# Design review: a nanobody against an Aurantimonas DUF6626 protein

## The starting design and how it sat

The target was a DUF6626 family protein from Aurantimonas, possibly a single domain of it, and the binder was a 113-residue nanobody.

Target sequence: MKISDVYRELSSAEFARSQLEFSEIWLGRSKRYYSHLLAEGREPGIGTLIALEGRLRRQAGIAVQPEDRELLRRLGQRLRLHIETRGLIRAHRTRAGISTAESESLDRPRT

Starting nanobody: QVQLQESGGGLVQPGGSLRLSCAASGTIFGLIFSGWYRQAPGKERELVASILVNGRADYAESVEGRFTISRDNVKNTLYLQMNSLKPEDTAMYYCRDGNTNSWGQGTQVTVSS

All structures and binding outcomes here were estimated by computation, and none was measured. Numbering runs sequentially along each chain rather than following an antibody scheme.

The nanobody lay across helices and neighbouring loops of the target. In CDR1, F29 rested against target E24 and I25, I32 against target I25, and F33 against target W26, R55 and Q59. In CDR2, L52, V53 and N54 covered a surface that included target E14, F15, Q59, I62 and A63. Binder R56 formed a salt bridge with target D68, and binder D58 hydrogen-bonded to the backbone of target V64. CDR3 added hydrogen bonds to target R55 and R58.

Each candidate carried substitutions in the binder and was compared with the parent, the best design up to that point.

## The polar contacts of CDR2 and CDR3

Candidate 1 changed R to A at position 56 and N to L at position 101. Under this variant, interaction with the target was predicted to be strongly disfavoured. Binder R56 had lain against target Q65 and paired with target D68, whereas binder N101 only grazed target R58. The candidate could not be placed reliably on the target. Losing the salt bridge was a plausible cause, though it was not tested alone.

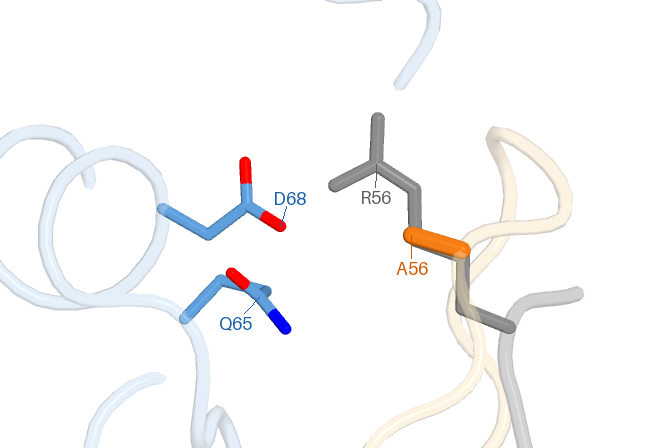
R to A at position 56 near target Q65 and D68, with the old side chain gray, the new one orange and target residues blue. The close-ups each come from a single predicted structure, whose polar contacts are dashed; the discussion ignores those that don't recur across predictions.

Candidate 2 changed F to M at position 29, D to S at position 58 and G to A at position 98. In terms of predicted binding, this was an improvement, and it became the parent. Binder M29 kept the contacts with target E24 and I25, and binder A98 kept the backbone hydrogen bond to target R58. Serine stayed against target V64 but gave up the aspartate's hydrogen bond. These contacts did not explain the gain.

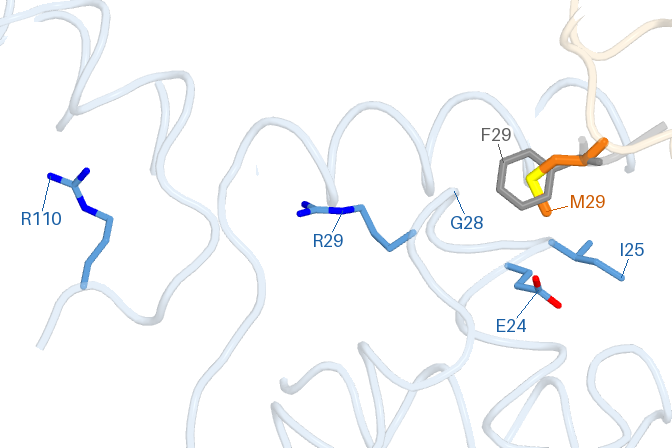
F to M at position 29, with target E24, I25 and their neighbours.

Candidate 3 changed L to N at position 52, S to D at position 58 and A to P at position 98. Against the parent, it was predicted to be a much poorer binder. No dependable pose emerged. Binder L52 had sat among target F15, Q59, I62, A63 and D68, a largely nonpolar setting that may have suited asparagine badly. Proline could also have distorted the backbone that hydrogen-bonded to target R58.

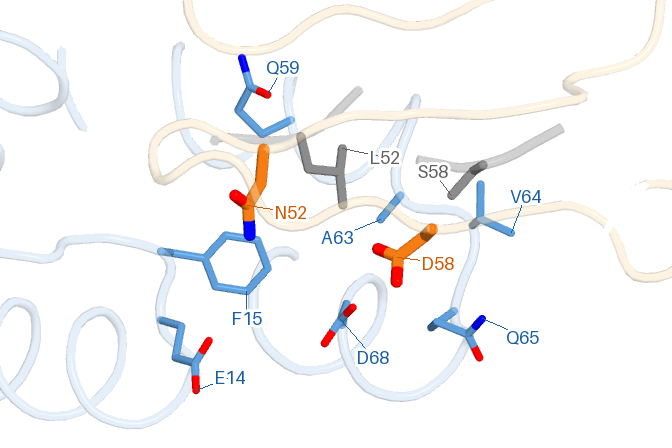
L to N at position 52 and S to D at position 58, near target F15, Q59, V64 and D68.

## CDR1 and the surface around target I25 and Q59

Candidate 4 changed I to L at position 32. This variant was predicted to favour the interaction strongly, and it was carried forward. Leucine kept the contact with target I25 and added a backbone hydrogen bond to target Q59, while binder F33 gained contact with target R58. Leucine branches farther from the backbone than isoleucine, which may have let the loop settle closer.

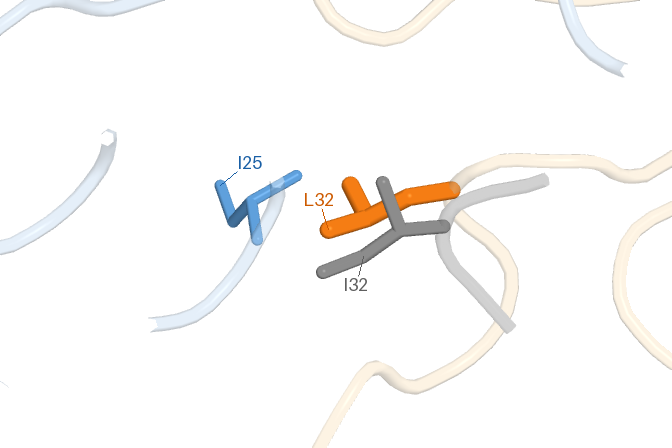
I to L at position 32, beside target I25.

Candidate 5 changed F to L at position 33 and N to F at position 54. For modelled binding, it was a large step backward. The binder's F33 ring had spanned target W26, R55, R58 and Q59, and its N54 had touched target E14 and F15 and hydrogen-bonded to the backbone of target A13. The new pose was too uncertain to read, but a smaller side chain on the broad patch and a bulky one at the polar site could each have contributed.

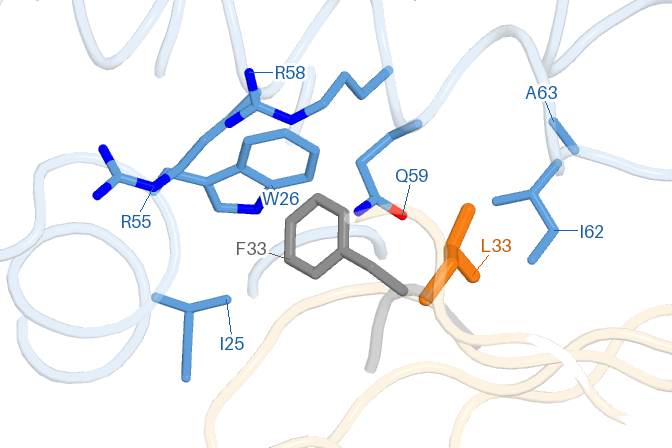
F to L at position 33, near target W26, R55, R58 and Q59.

Candidate 6 changed S to V at position 34 and Y to S at position 59. It was expected to bind better than the parent, and replaced it. Position 34 only brushed target I62 before and after, and position 59 went from no consistent contact to a faint one with target V64. Elsewhere, binder I28 reached target T111, framework L47 met target V64, and binder N54 hydrogen-bonded to target D68, although binder F33 left target W26. The benefit seemed indirect, perhaps a reseating of the loops.

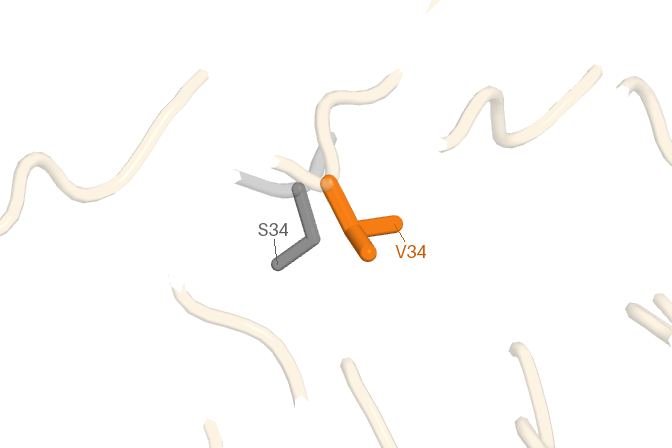
S to V at position 34, with no target residue close enough to be drawn.

Candidate 7 changed L to S at position 32 and N to G at position 54. Under these substitutions, the predicted interaction was heavily disfavoured. Both positions kept their backbone hydrogen bonds, to target Q59 and R17 respectively. However, serine lost target I25, and glycine lost target E14, F15 and D68. Backbone bonds apparently could not make up for the missing side chains.

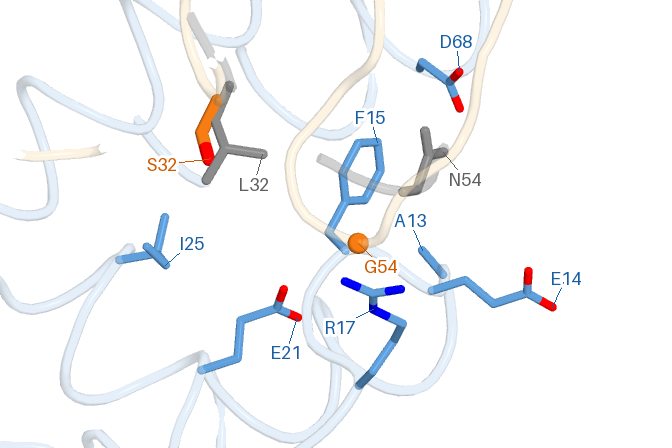
N to G at position 54 and L to S at position 32, near target E14, F15, I25 and D68.

## The pocket around binder position 52

Candidate 8 changed L to R at position 52. In predicted binding, this fell far behind the parent. Arginine kept target F15, formed a salt bridge with target D68 and hydrogen-bonded to the backbone of target A13 and E14. It abandoned target Q59, I62 and A63, and binder L32 lost its bond to target Q59. The new polar contacts seemed a poor trade for leucine's fit.

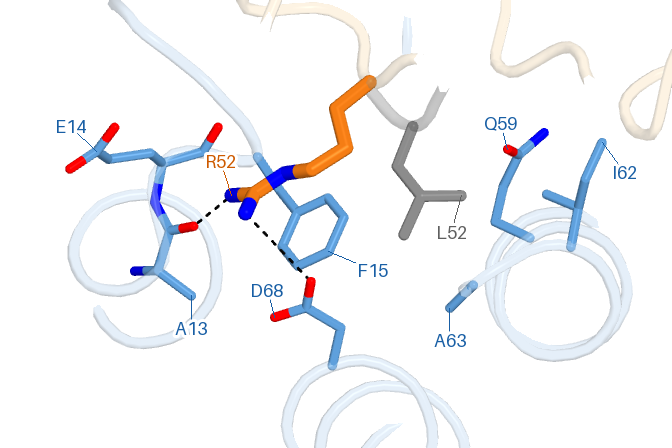
L to R at position 52, among target A13, E14, F15, I62 and D68.

Candidate 9 changed L to I at position 32 and A to G at position 98, restoring both starting residues. Against the parent, the computed result was a far poorer binder. Glycine regained a backbone hydrogen bond to target R58, which alanine by then only skimmed. Isoleucine kept target I25 but lost the backbone bond to target Q59, consistent with the earlier preference for leucine.

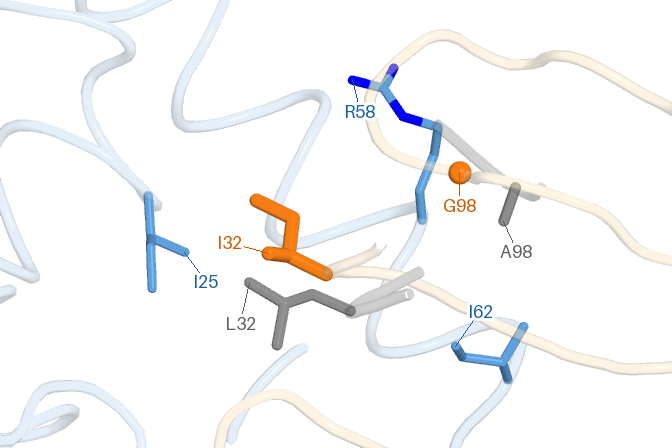
L to I at position 32 and A to G at position 98, with target I25, R58 and I62.

Candidate 10 changed L to I at position 52. With this variant, interaction was predicted to be sharply disfavoured. Isoleucine touched the same target residues as leucine, and only the contact between binder I28 and target T111 disappeared. That hardly explained so large a drop, which suggested that exact side-chain shape mattered here.

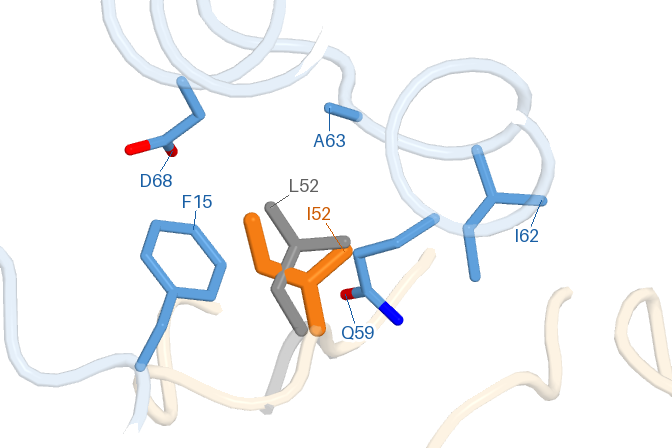
L to I at position 52, among target F15, Q59, I62, A63 and D68.

Candidate 11 changed L to I at position 32, L to A at position 52 and V to S at position 53. As modelled, binding took a large step backward. Binder I32 spread onto target W26 and Q59 but lost its backbone bond, and binder A52 retained only target F15. Binder V53 had contacted target F15, I25, W26 and Q59, whereas serine merely brushed target F15 and R17. Shrinking two adjacent side chains probably hollowed out the hydrophobic centre.

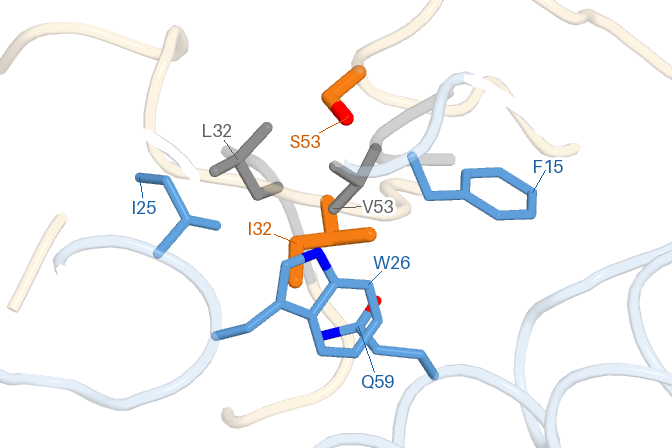
V to S at position 53 and L to I at position 32, with target F15, I25, W26 and Q59.

Candidate 12 changed I to N at position 28 and L to Y at position 52. It was predicted to bind much more poorly than the parent. Asparagine lost target T111. Tyrosine added hydrogen bonds to target D68 and the V64 backbone but lost target I62, and binder M29 and L32 both came off target I25. The larger ring may have levered CDR1 away.

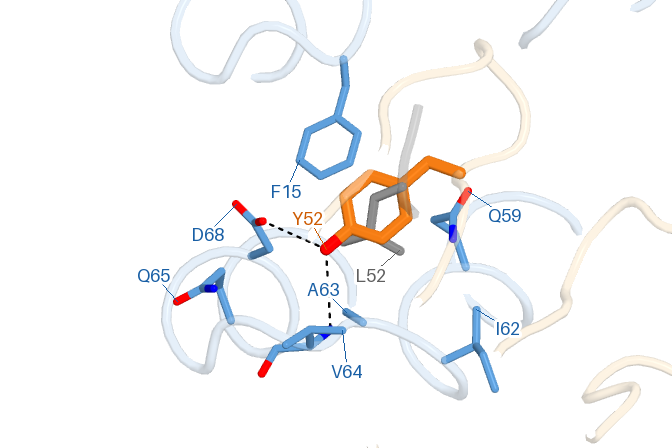
L to Y at position 52, near target F15, I62, V64 and D68.

## CDR2 and the contacts on either side

Candidate 13 changed S to T at position 50 and V to I at position 53. Here the computed interaction was disfavoured. Threonine preserved serine's contact and hydrogen bond with target I62. Isoleucine kept most of valine's partners but lost target I25, and framework L47 left target I62 and V64. One extra carbon at each position may have crowded a close fit.

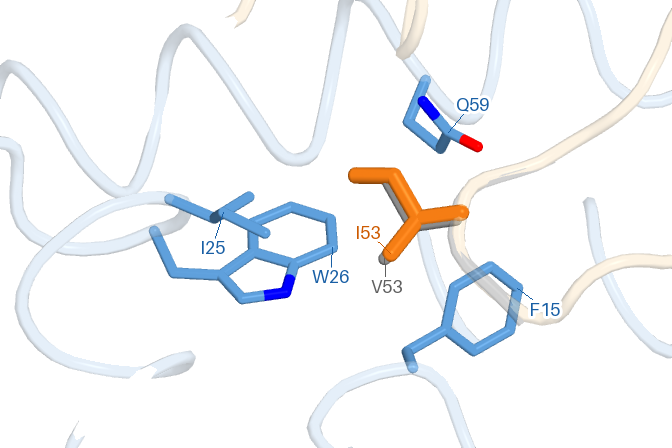
V to I at position 53, with target F15, I25, W26 and Q59.

Candidate 14 changed M to F at position 29, S to K at position 58 and A to G at position 98. In terms of expected binding, it was a major setback. Phenylalanine only grazed target E24, where methionine had rested on target I25. Lysine stayed against target V64 and Q65 but lacked the hydrogen bond serine now made to the latter. Glycine again bonded to target R58 through the backbone, while binder L32 lost its bond to target Q59. No single substitution could be blamed.

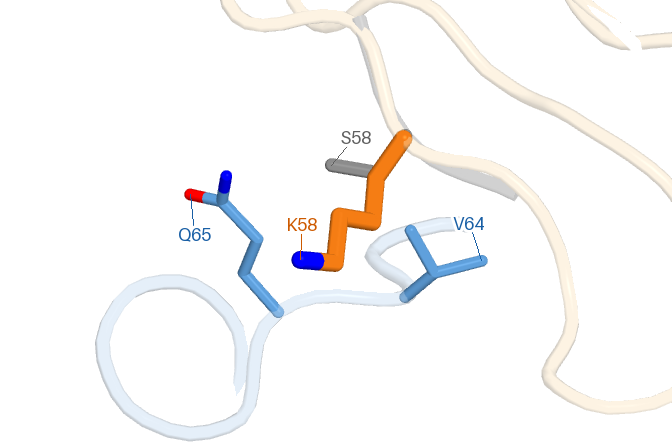
S to K at position 58, beside target V64 and Q65.

Candidate 15 changed L to F at position 52, N to I at position 54 and A to S at position 98. Against the parent, it was predicted to be a far weaker binder. Binder F52 lost target Q59, and binder I54 touched target F15 and E21 without asparagine's hydrogen bonds. Binder S98 bonded to the backbone of target R58, but CDR1 lost target I25, as it had in the candidate with tyrosine at position 52.

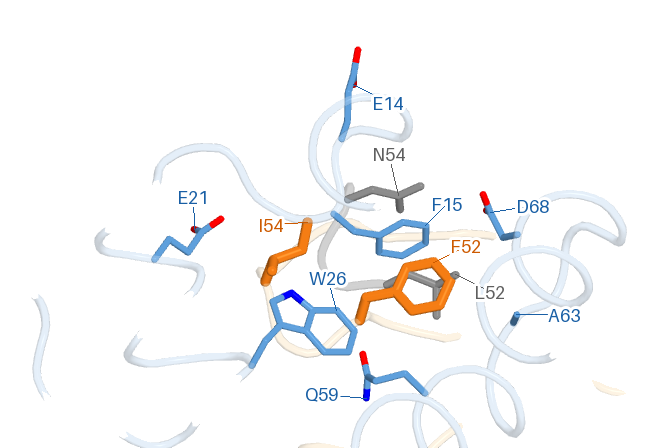
L to F at position 52 and N to I at position 54, near target F15, E21, Q59 and D68.

Candidate 16 changed M to V at position 29, S to Y at position 50 and R to N at position 56. Under this combination, the modelled interaction was strongly disfavoured. No trustworthy placement was found. Tyrosine may not have fitted where serine nestled against target I62, neutral asparagine could not form the salt bridge with target D68, and valine offered less reach toward target I25.

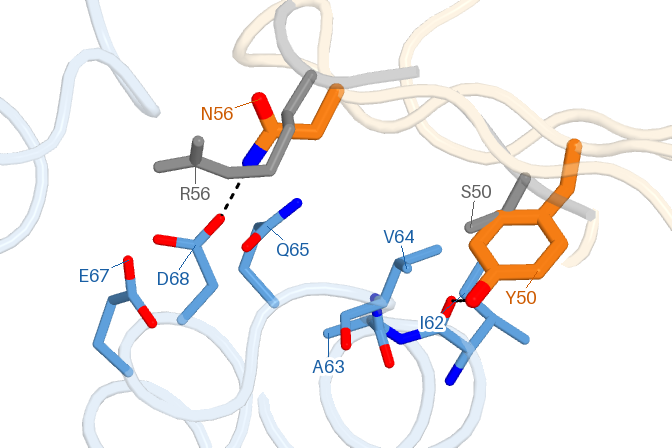
R to N at position 56 and S to Y at position 50, near target I62, Q65 and D68.

Candidate 17 changed S to W at position 50 and L to Q at position 52. For predicted binding, this was a long way below the parent. Its position on the target remained unresolved. Tryptophan probably overfilled the space beside target I62, and glutamine may have been too polar for leucine's pocket.

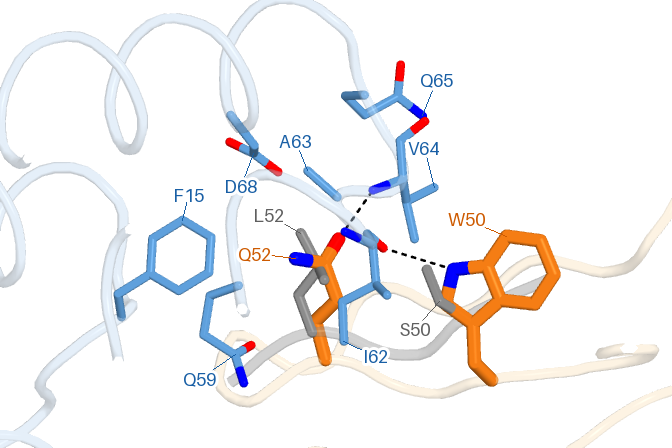
L to Q at position 52 and S to W at position 50, near target F15, Q59 and I62.

Candidate 18 changed V to A at position 53, R to K at position 56 and S to H at position 59. It was expected to leave the nanobody a poorer binder than the parent. The pose shifted, with alanine retaining only target I25 and histidine at the fringe near target V64 and Q65. Lysine kept the salt bridge with target D68 but turned from target Q65 toward A13, E14 and F15. Preserving the charge apparently could not offset the other changes.

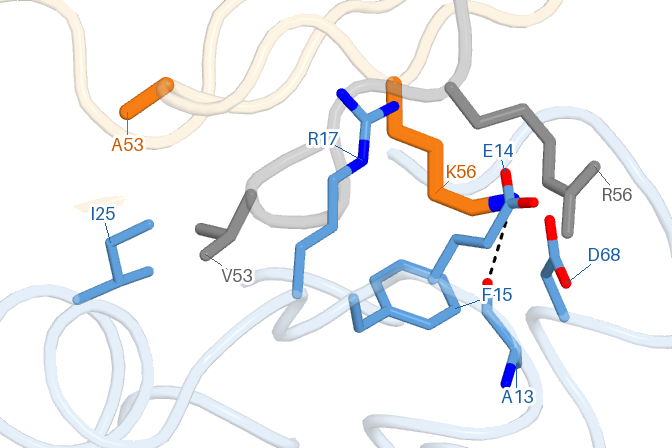
R to K at position 56 and V to A at position 53, near target F15, I25 and D68, with the old binder laid onto the new pose.

Candidate 19 changed M to G at position 29, F to M at position 33 and N to I at position 54. This variant was predicted to disfavour the interaction greatly. Glycine lost target I25, methionine kept target Q59 but not R55 or R58, and isoleucine retained only target F15. Binder L32 also lost its contacts, so both loops seemed to have loosened their hold.

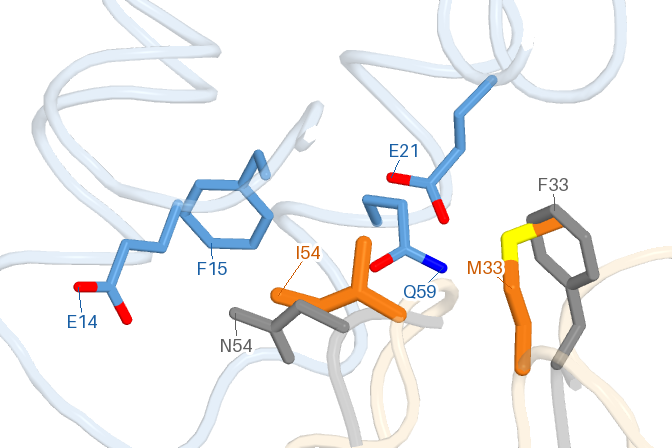
N to I at position 54 and F to M at position 33, near target E14, F15 and Q59, with the old binder laid onto the new pose.

## What the target wants from a binder

The best design was candidate 6, which had a confidently modelled interface and was predicted to bind far better than the start. It carried F to M at position 29, I to L at 32, S to V at 34, D to S at 58, Y to S at 59 and G to A at 98. Of these, only the substitution at position 32 was tested alone.

Final nanobody: QVQLQESGGGLVQPGGSLRLSCAASGTIMGLLFVGWYRQAPGKERELVASILVNGRASSAESVEGRFTISRDNVKNTLYLQMNSLKPEDTAMYYCRDANTNSWGQGTQVTVSS

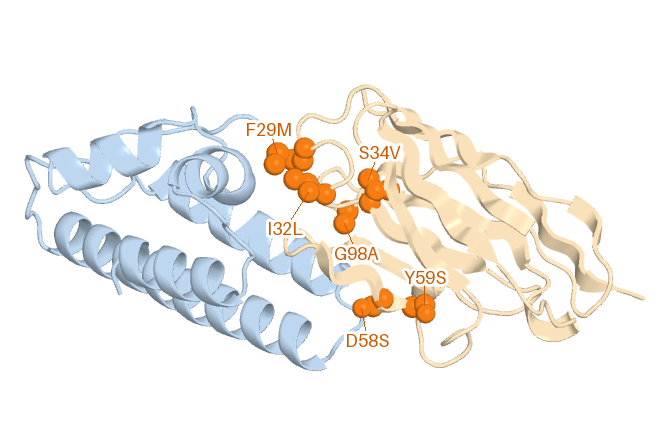
The final complex, with the target pale blue, the binder pale orange and the side chains that differ from the start as orange spheres.

The predictions favoured a closely fitted hydrophobic centre. The firmest preferences were for leucine at binder position 32, against target I25 with its backbone bonded to target Q59, and leucine at position 52, among target F15, Q59, I62, A63 and D68. Even isoleucine fared much worse at either site.

The other preferences came from combined substitutions and were less certain. They pointed to valine at position 53 against target F15, I25, W26 and Q59, phenylalanine at 33 across target R55, R58 and Q59, and methionine at 29 on target I25. Around that centre, the models favoured small serines at 50 and 58 for hydrogen bonds to target I62 and Q65, with asparagine at 54 and arginine at 56 engaging target D68.

The predictions argued against bulk at position 50, any of the tested replacements at 52, smaller side chains at 33 or 53, and loss of the amide at 54 or the positive charge at 56. Extra hydrogen bonds or salt bridges did not rescue candidates that disturbed the central packing.